Engineer: The target is protein-L-isoaspartate carboxylmethyltransferase from Actinomycetes.

Target sequence: MPYRDRTTVERWVNEYIESHSADSLGVAVLDKNFEAGPNSGIVVVTLRSASTITFLHPEIRQGLPNWVVTFEGRNETLDLDDAALRQLAEDLTSLAELRSFLQQKTDAVVLTHGPRG

Starting nanobody, numbered sequentially: QVQLQESGGGLVQAGGSLRLSCAASGNTFSIIIYGWYRQAPGKERELVAGIDLFGDTKYADSVKGRFTISRDNAKNTVYLQMNSLKPEDTAVYYCAVLVPPFGRRVGEYLYWGQGTQVTVSS

Predicted structure:
Amino acid sequence: MPYRDRTTVERWVNEYIESHSADSLGVAVLDKNFEAGPNSGIVVVTLRSASTITFLHPEIRQGLPNWVVTFEGRNETLDLDDAALRQLAEDLTSLAELRSFLQQKTDAVVLTHGPRG
Amino acid sequence: QVQLQESGGGLVQAGGSLRLSCAASGNTFSIIIYGWYRQAPGKERELVAGIDLFGDTKYADSVKGRFTISRDNAKNTVYLQMNSLKPEDTAVYYCAVLVPPFGRRVGEYLYWGQGTQVTVSS
Repeated sequence: MPYRDRTTVERWVNEYIESHSADSLGVAVLDKNFEAGPNSGIVVVTLRSASTITFLHPEIRQGLPNWVVTFEGRNETLDLDDAALRQLAEDLTSLAELRSFLQQKTDAVVLTHGPRG
Repeated sequence: QVQLQESGGGLVQAGGSLRLSCAASGNTFSIIIYGWYRQAPGKERELVAGIDLFGDTKYADSVKGRFTISRDNAKNTVYLQMNSLKPEDTAVYYCAVLVPPFGRRVGEYLYWGQGTQVTVSS
């Protein structure tokens, strides 16, 4: 069900960043499988105090795209002091807001123009 | 912010094999793509193989079936297994990584290693 390509997702992410002045979240948008397509865009996020790859992509839930945040597992432990822990909490909050924003944009496109995007 | 060290290059006869390694250090948590590029004298640098954070791979047509990219996340290391080598594979091979920017921007930074020479003799 095509509803997001890299260019569209980049535009949404840029719009988010411009409207959220306190956000320190590093973001890259890339094509899944190195190939551009109508459903190839994923959002990779850098967390400051974390050592895991974190990304957002939609999964189909009840026939509709539902953006989820994925944290890749690691075998190493992290030891964080209070400042690093506060930085992580700030980044996780920004990540949740980004996910909510992407969901709103996706819902509007699906409801208005259908999943072809 | 990311440092790359290639190893495994050298001189090999046609039909032989080499395995290149690229060890990443520094802020490796941000790496979303590892790539191997090569540049022969008088030619432009070209992508040879890439592997993304999902483990999906891409190869140049000239190396498909002969070269295999892989990664070991525990060691922050990417490998290029090169089999059935031809004189046309002679080049400096560069490891590269793609990372997202920090701060309020969308984009990517590309970091390069110093390169390792691969020479294939007939």

Analyst: The structures and binding effects are predicted rather than measured, and could be mistaken.

Engineer: What is the expected effect of swapping the binder's P to R at position 101, F to Y at 102, R to K at 105 and L to E at 110?

Analyst: They are expected to enhance binding, so this becomes the template, the design that edits build on. In CDR3, Y102 keeps the contact with target T46 and adds S24, L25 and G26, while binder G103 gains a backbone hydrogen bond to target D23. That wider coverage may help, though no swap can be credited alone.

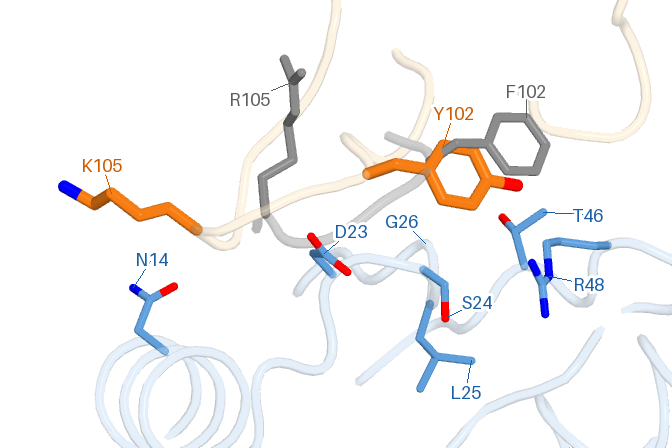
F to Y at 102 and R to K at 105 near target N14, S24 and T46, with old side chains gray, new ones orange and target residues blue. Only one of the repeated predictions is pictured each time, with dashes for its possible hydrogen bonds; some don't hold up in repeat predictions, and the text doesn't count them.

Engineer: How well does it bind after F to Y at position 29, F to L at 54, D to R at 56 and E to T at 108?

Analyst: Far less well, by prediction. Binder F29 lay against target S51, F54 against I42 and F55, and D56 against N33 and F34. The variant cannot be placed reliably, so its contacts are unknown.

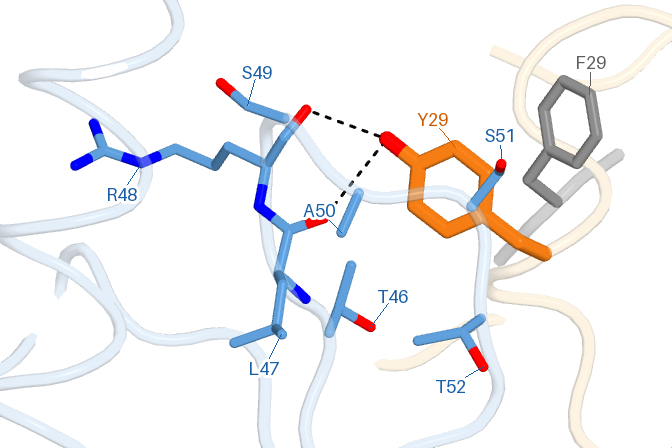
F to Y at 29 beside target residues T46 through T52.

Engineer: Up, down or flat after G to N at position 107?

Analyst: Predicted flat, so the template stays. Glycine only grazed target V27 and A28, and asparagine holds no lasting contact. A backbone hydrogen bond to target V27 appears as the one to D23 goes, perhaps an even trade.

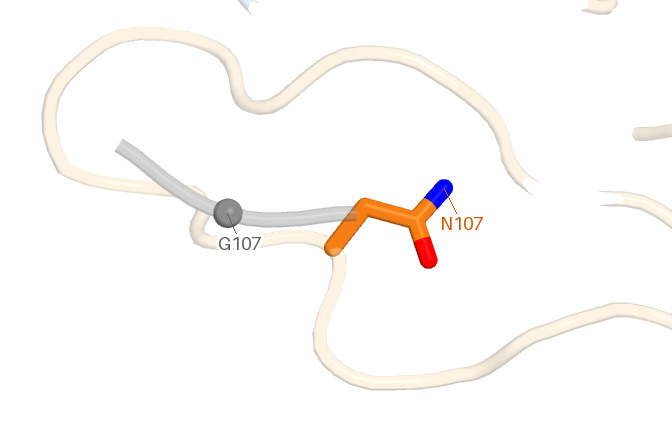
G to N at 107, with the old binder laid onto the new pose.

Engineer: Would binding suffer with G to K at position 50, L to A at 53, Y to I at 102 and G to D at 107?

Analyst: Yes, it is predicted to suffer. K50 leans on target F34, but A53 loses target V44, and I102 loses G26 and T46. The smaller side chains may cover too little surface.

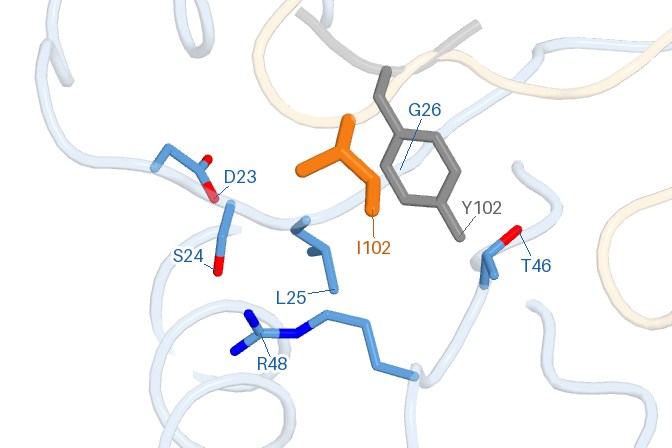
Y to I at 102 near target S24, L25, G26 and T46.

Engineer: Should I to N at position 33 bind worse than the template?

Analyst: Yes, it is predicted worse. This CDR1 isoleucine rested against target L30 and F34. The variant has no dependable placement, but a polar amide probably suits that hydrophobic patch poorly.

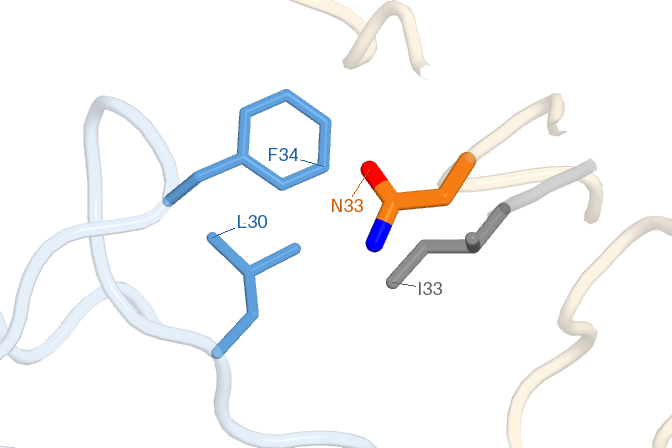
I to N at 33 beside target L30 and F34.

Engineer: What should T to F at position 57 do?

Analyst: It is expected to have essentially no effect, and is not kept. Both residues merely brush target F34, so the ring adds little packing.

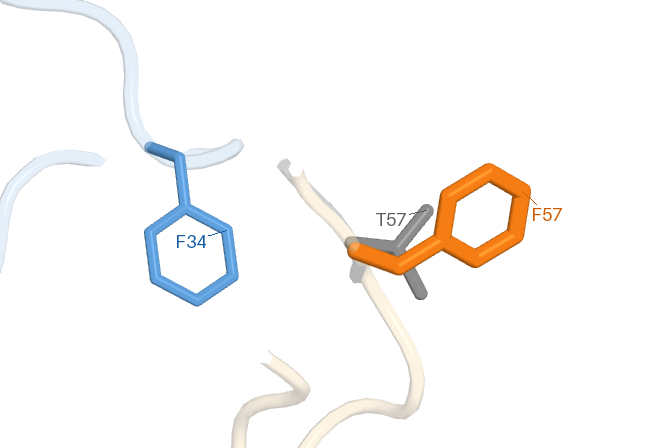
T to F at 57 beside target F34.

Engineer: How is binding after I to V at position 32, D to L at 56, T to I at 57 and R to V at 101?

Analyst: Predicted weaker than before. Binder I32 sat against target L30 and V44, and D56 against N33 and F34. Shortening I32 might loosen that fit, but without a trustworthy pose the cause stays open.

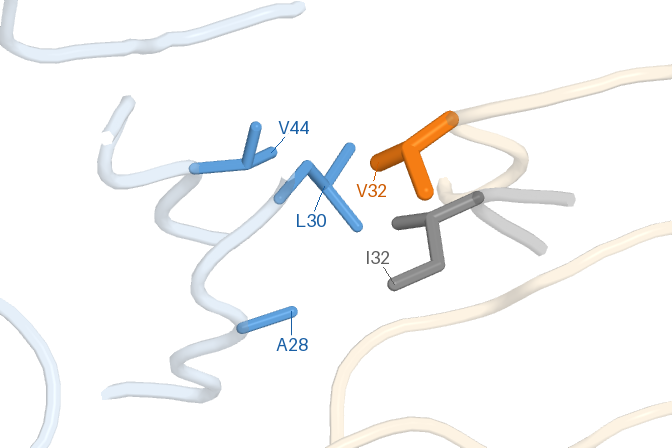
I to V at 32 near target A28, L30 and V44.

Engineer: Up, down or flat for G to R at position 103?

Analyst: Down, as computed. Arginine lies against target D23 and S24, but glycine's backbone hydrogen bond to D23 is gone. The loop may need glycine's flexibility or small size.

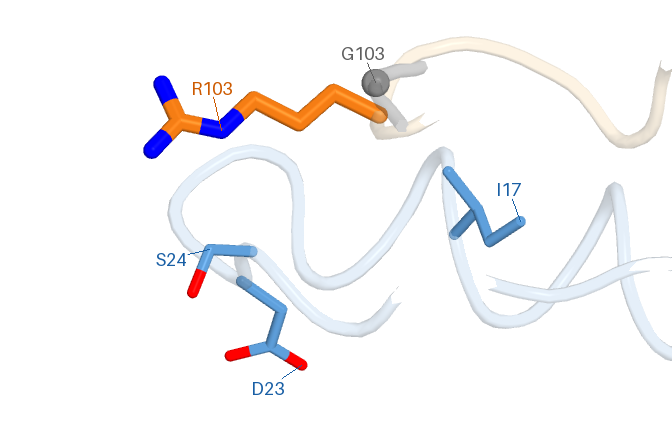
G to R at 103 near target I17, D23 and S24.

Engineer: Would F to L at position 54 alone hurt binding?

Analyst: Yes, predicted binding suffers. The CDR2 ring met target I42 and F55. The variant's pose is uncertain, but leucine is also hydrophobic, so the ring's size or flat shape probably matters.

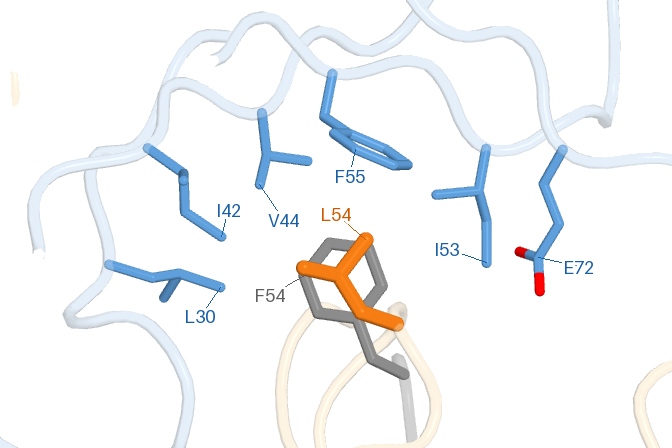
F to L at 54 among target I42, V44, I53 and F55.

Engineer: Should G to M at position 103 fall below the template?

Analyst: Yes, it is expected to bind worse. No reliable pose shows whether the bond to target D23 survives. With charged and hydrophobic replacements both losing ground, glycine itself seems to matter.

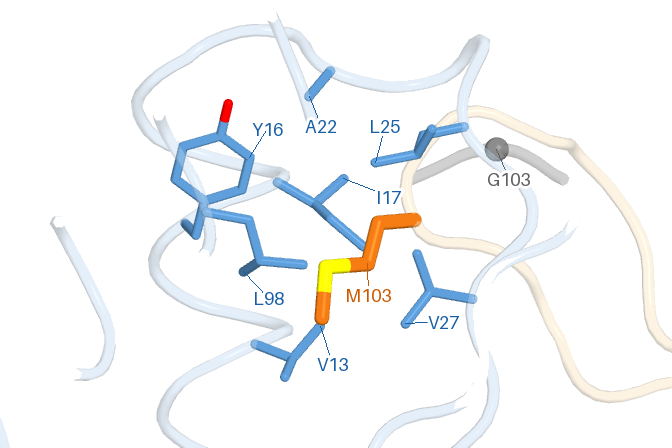
G to M at 103, laid onto the earlier design's pose, near target Y16, I17, A22 and L25.

Engineer: What is the expected effect of V to T at position 99?

Analyst: Enhanced binding is expected, and this becomes the template. Valine had no stable contact, and the similarly sized, more polar threonine only skims target A28. Binder R101 gains a backbone hydrogen bond to target V27 and V106 reaches target E10, while the D23 bond goes. Similar shifts brought no benefit with N107, so the contacts don't fully explain this.

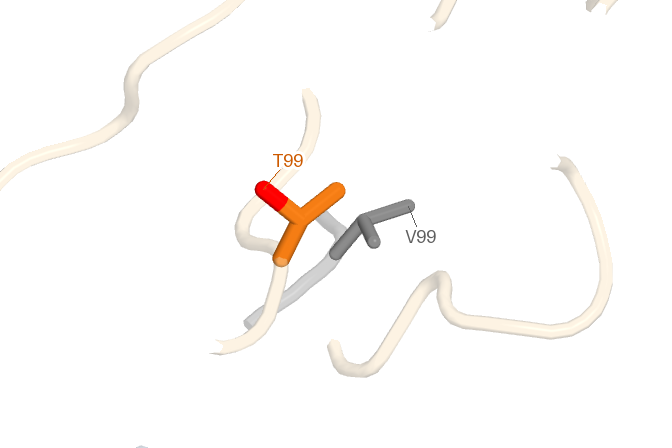
V to T at 99, with no target residue close enough to draw.

Engineer: How well does it bind after I to E at position 32, D to E at 56, R to Q at 101 and V to F at 106?

Analyst: Far less well, the prediction says, with no credible pose. Binder I32 touched target L30, while V106 fitted against E10, V13 and V27, with a backbone hydrogen bond to N14. Charge at the first site or bulk at the second could be disruptive.

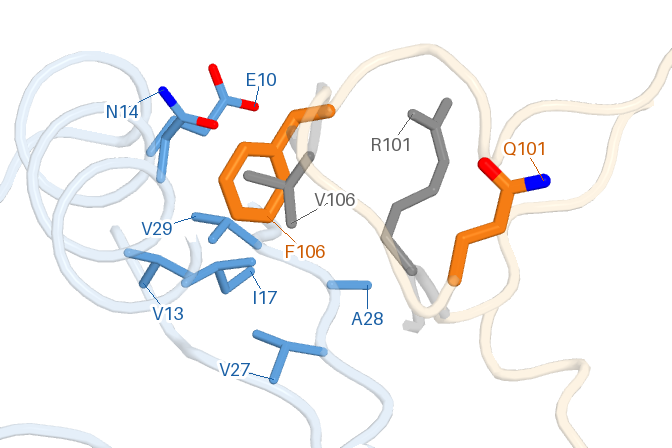
V to F at 106 and R to Q at 101 near target E10, V13, N14 and V27.

Engineer: Up, down or flat with G to L at position 50, D to L at 56, Y to V at 102 and V to L at 106?

Analyst: Predicted sharply down. V102 hardly reaches the target's S24 to G26 stretch that tyrosine covered. L106 gains target A28 and V29 but loses V13, and binder K105 leaves target N14. Losing the ring may matter, though this trial doesn't isolate it.

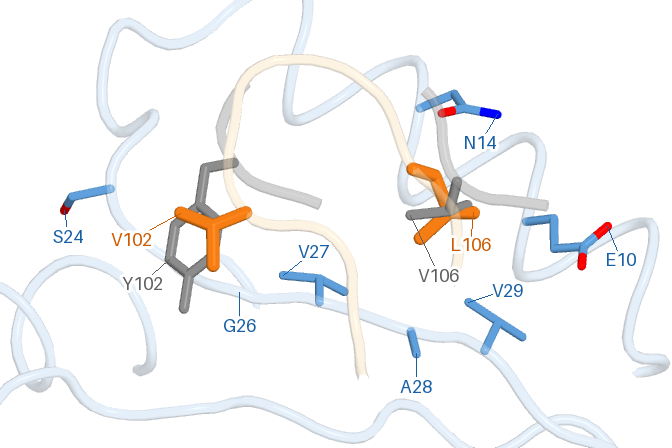
V to L at 106 and Y to V at 102 near target E10, N14, S24 and G26.

Engineer: Would binding suffer from L to M at position 98?

Analyst: Yes, as modelled. Leucine's faint contacts with target A28, V29 and L30 vanish with the more flexible methionine, but they seem too slight to explain the drop.

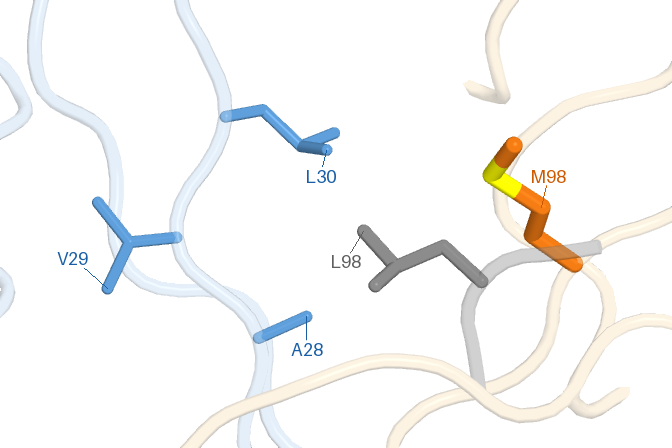
L to M at 98 near target A28, V29 and L30.

Engineer: Should S to L at position 30 bind worse than the template?

Analyst: No, it is predicted to bind better, and becomes the template. Serine made no consistent contact, whereas leucine reaches target T46. Binder Y102 also gains a hydrogen bond to T46, I32 meets target V44, and V106 meets V29. The longer hydrophobic side chain may help settle CDR1 and CDR3 around T46.

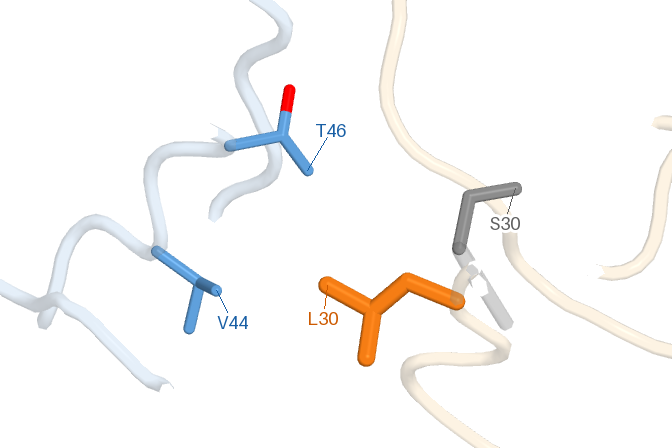
S to L at 30 beside target V44 and T46.

Engineer: What effect should L to I at position 98 have?

Analyst: Essentially none is expected, so leucine stays. Only a glancing contact with target V29 disappears. Given methionine's result, a branched side chain may suit this spot.

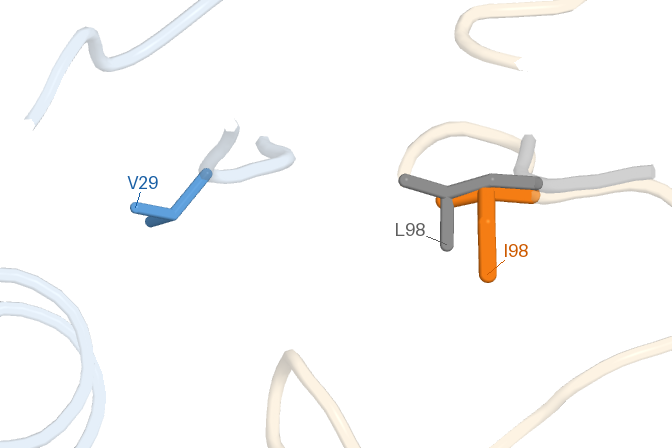
L to I at 98 near target V29.

Engineer: How is binding after F to Y at position 29, L to R at 30, L to G at 98 and R to G at 101?

Analyst: Predicted far weaker. Target T46 loses its packing with binder positions 30 and 100 and its hydrogen bond with Y102. G101 retains the bond to target V27, which needs no side chain. Two new glycines may also loosen CDR3, but the swaps cannot be separated.

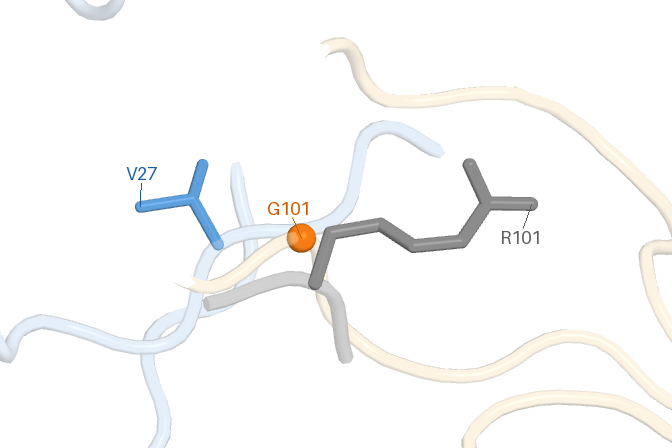
R to G at 101 beside target V27.

Engineer: Which design is best overall?

Analyst: The one carrying L30, T99, R101, Y102, K105 and E110. It is predicted to bind far better than the start, with moderate confidence in its interface.

Final sequence: QVQLQESGGGLVQAGGSLRLSCAASGNTFLIIIYGWYRQAPGKERELVAGIDLFGDTKYADSVKGRFTISRDNAKNTVYLQMNSLKPEDTAVYYCAVLTPRYGRKVGEYEYWGQGTQVTVSS

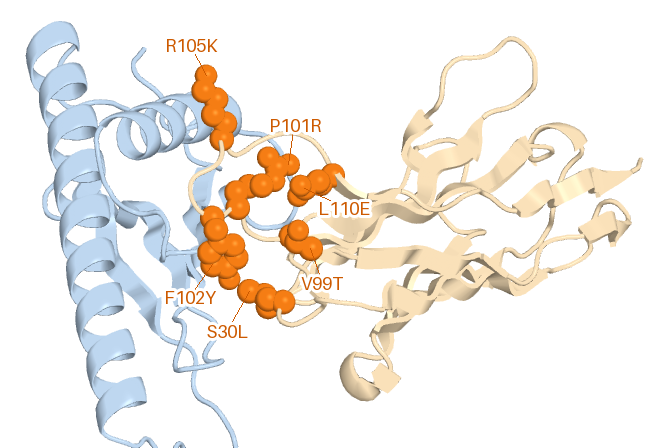
The whole final complex, with the target pale blue, the binder pale orange and side chains changed from the start as orange spheres.

Engineer: What does this target want from a binder?

Analyst: The predictions favor hydrophobic side chains over the target's strands and nearby F34. In CDR1, binder L30 meets target T46, while I32 and I33 cover target L30, V44 and F34. In CDR2, L53 and aromatic F54 cover target I42, V44, I53 and F55.

In CDR3, they favor a backbone hydrogen bond from position 101 to target V27, tyrosine at 102 to cover target S24 to G26 and bond with T46, and glycine at 103. Against the target's helix, K105 forms a salt bridge with E18 and compact V106 meets V13, though neither was changed alone.

They disfavor asparagine at binder position 33, leucine at 54, methionine at 98 and long side chains at 103. Less certainly, combined swaps warn against charge at 30 or 32, shrinking 53 or 102, and enlarging 106.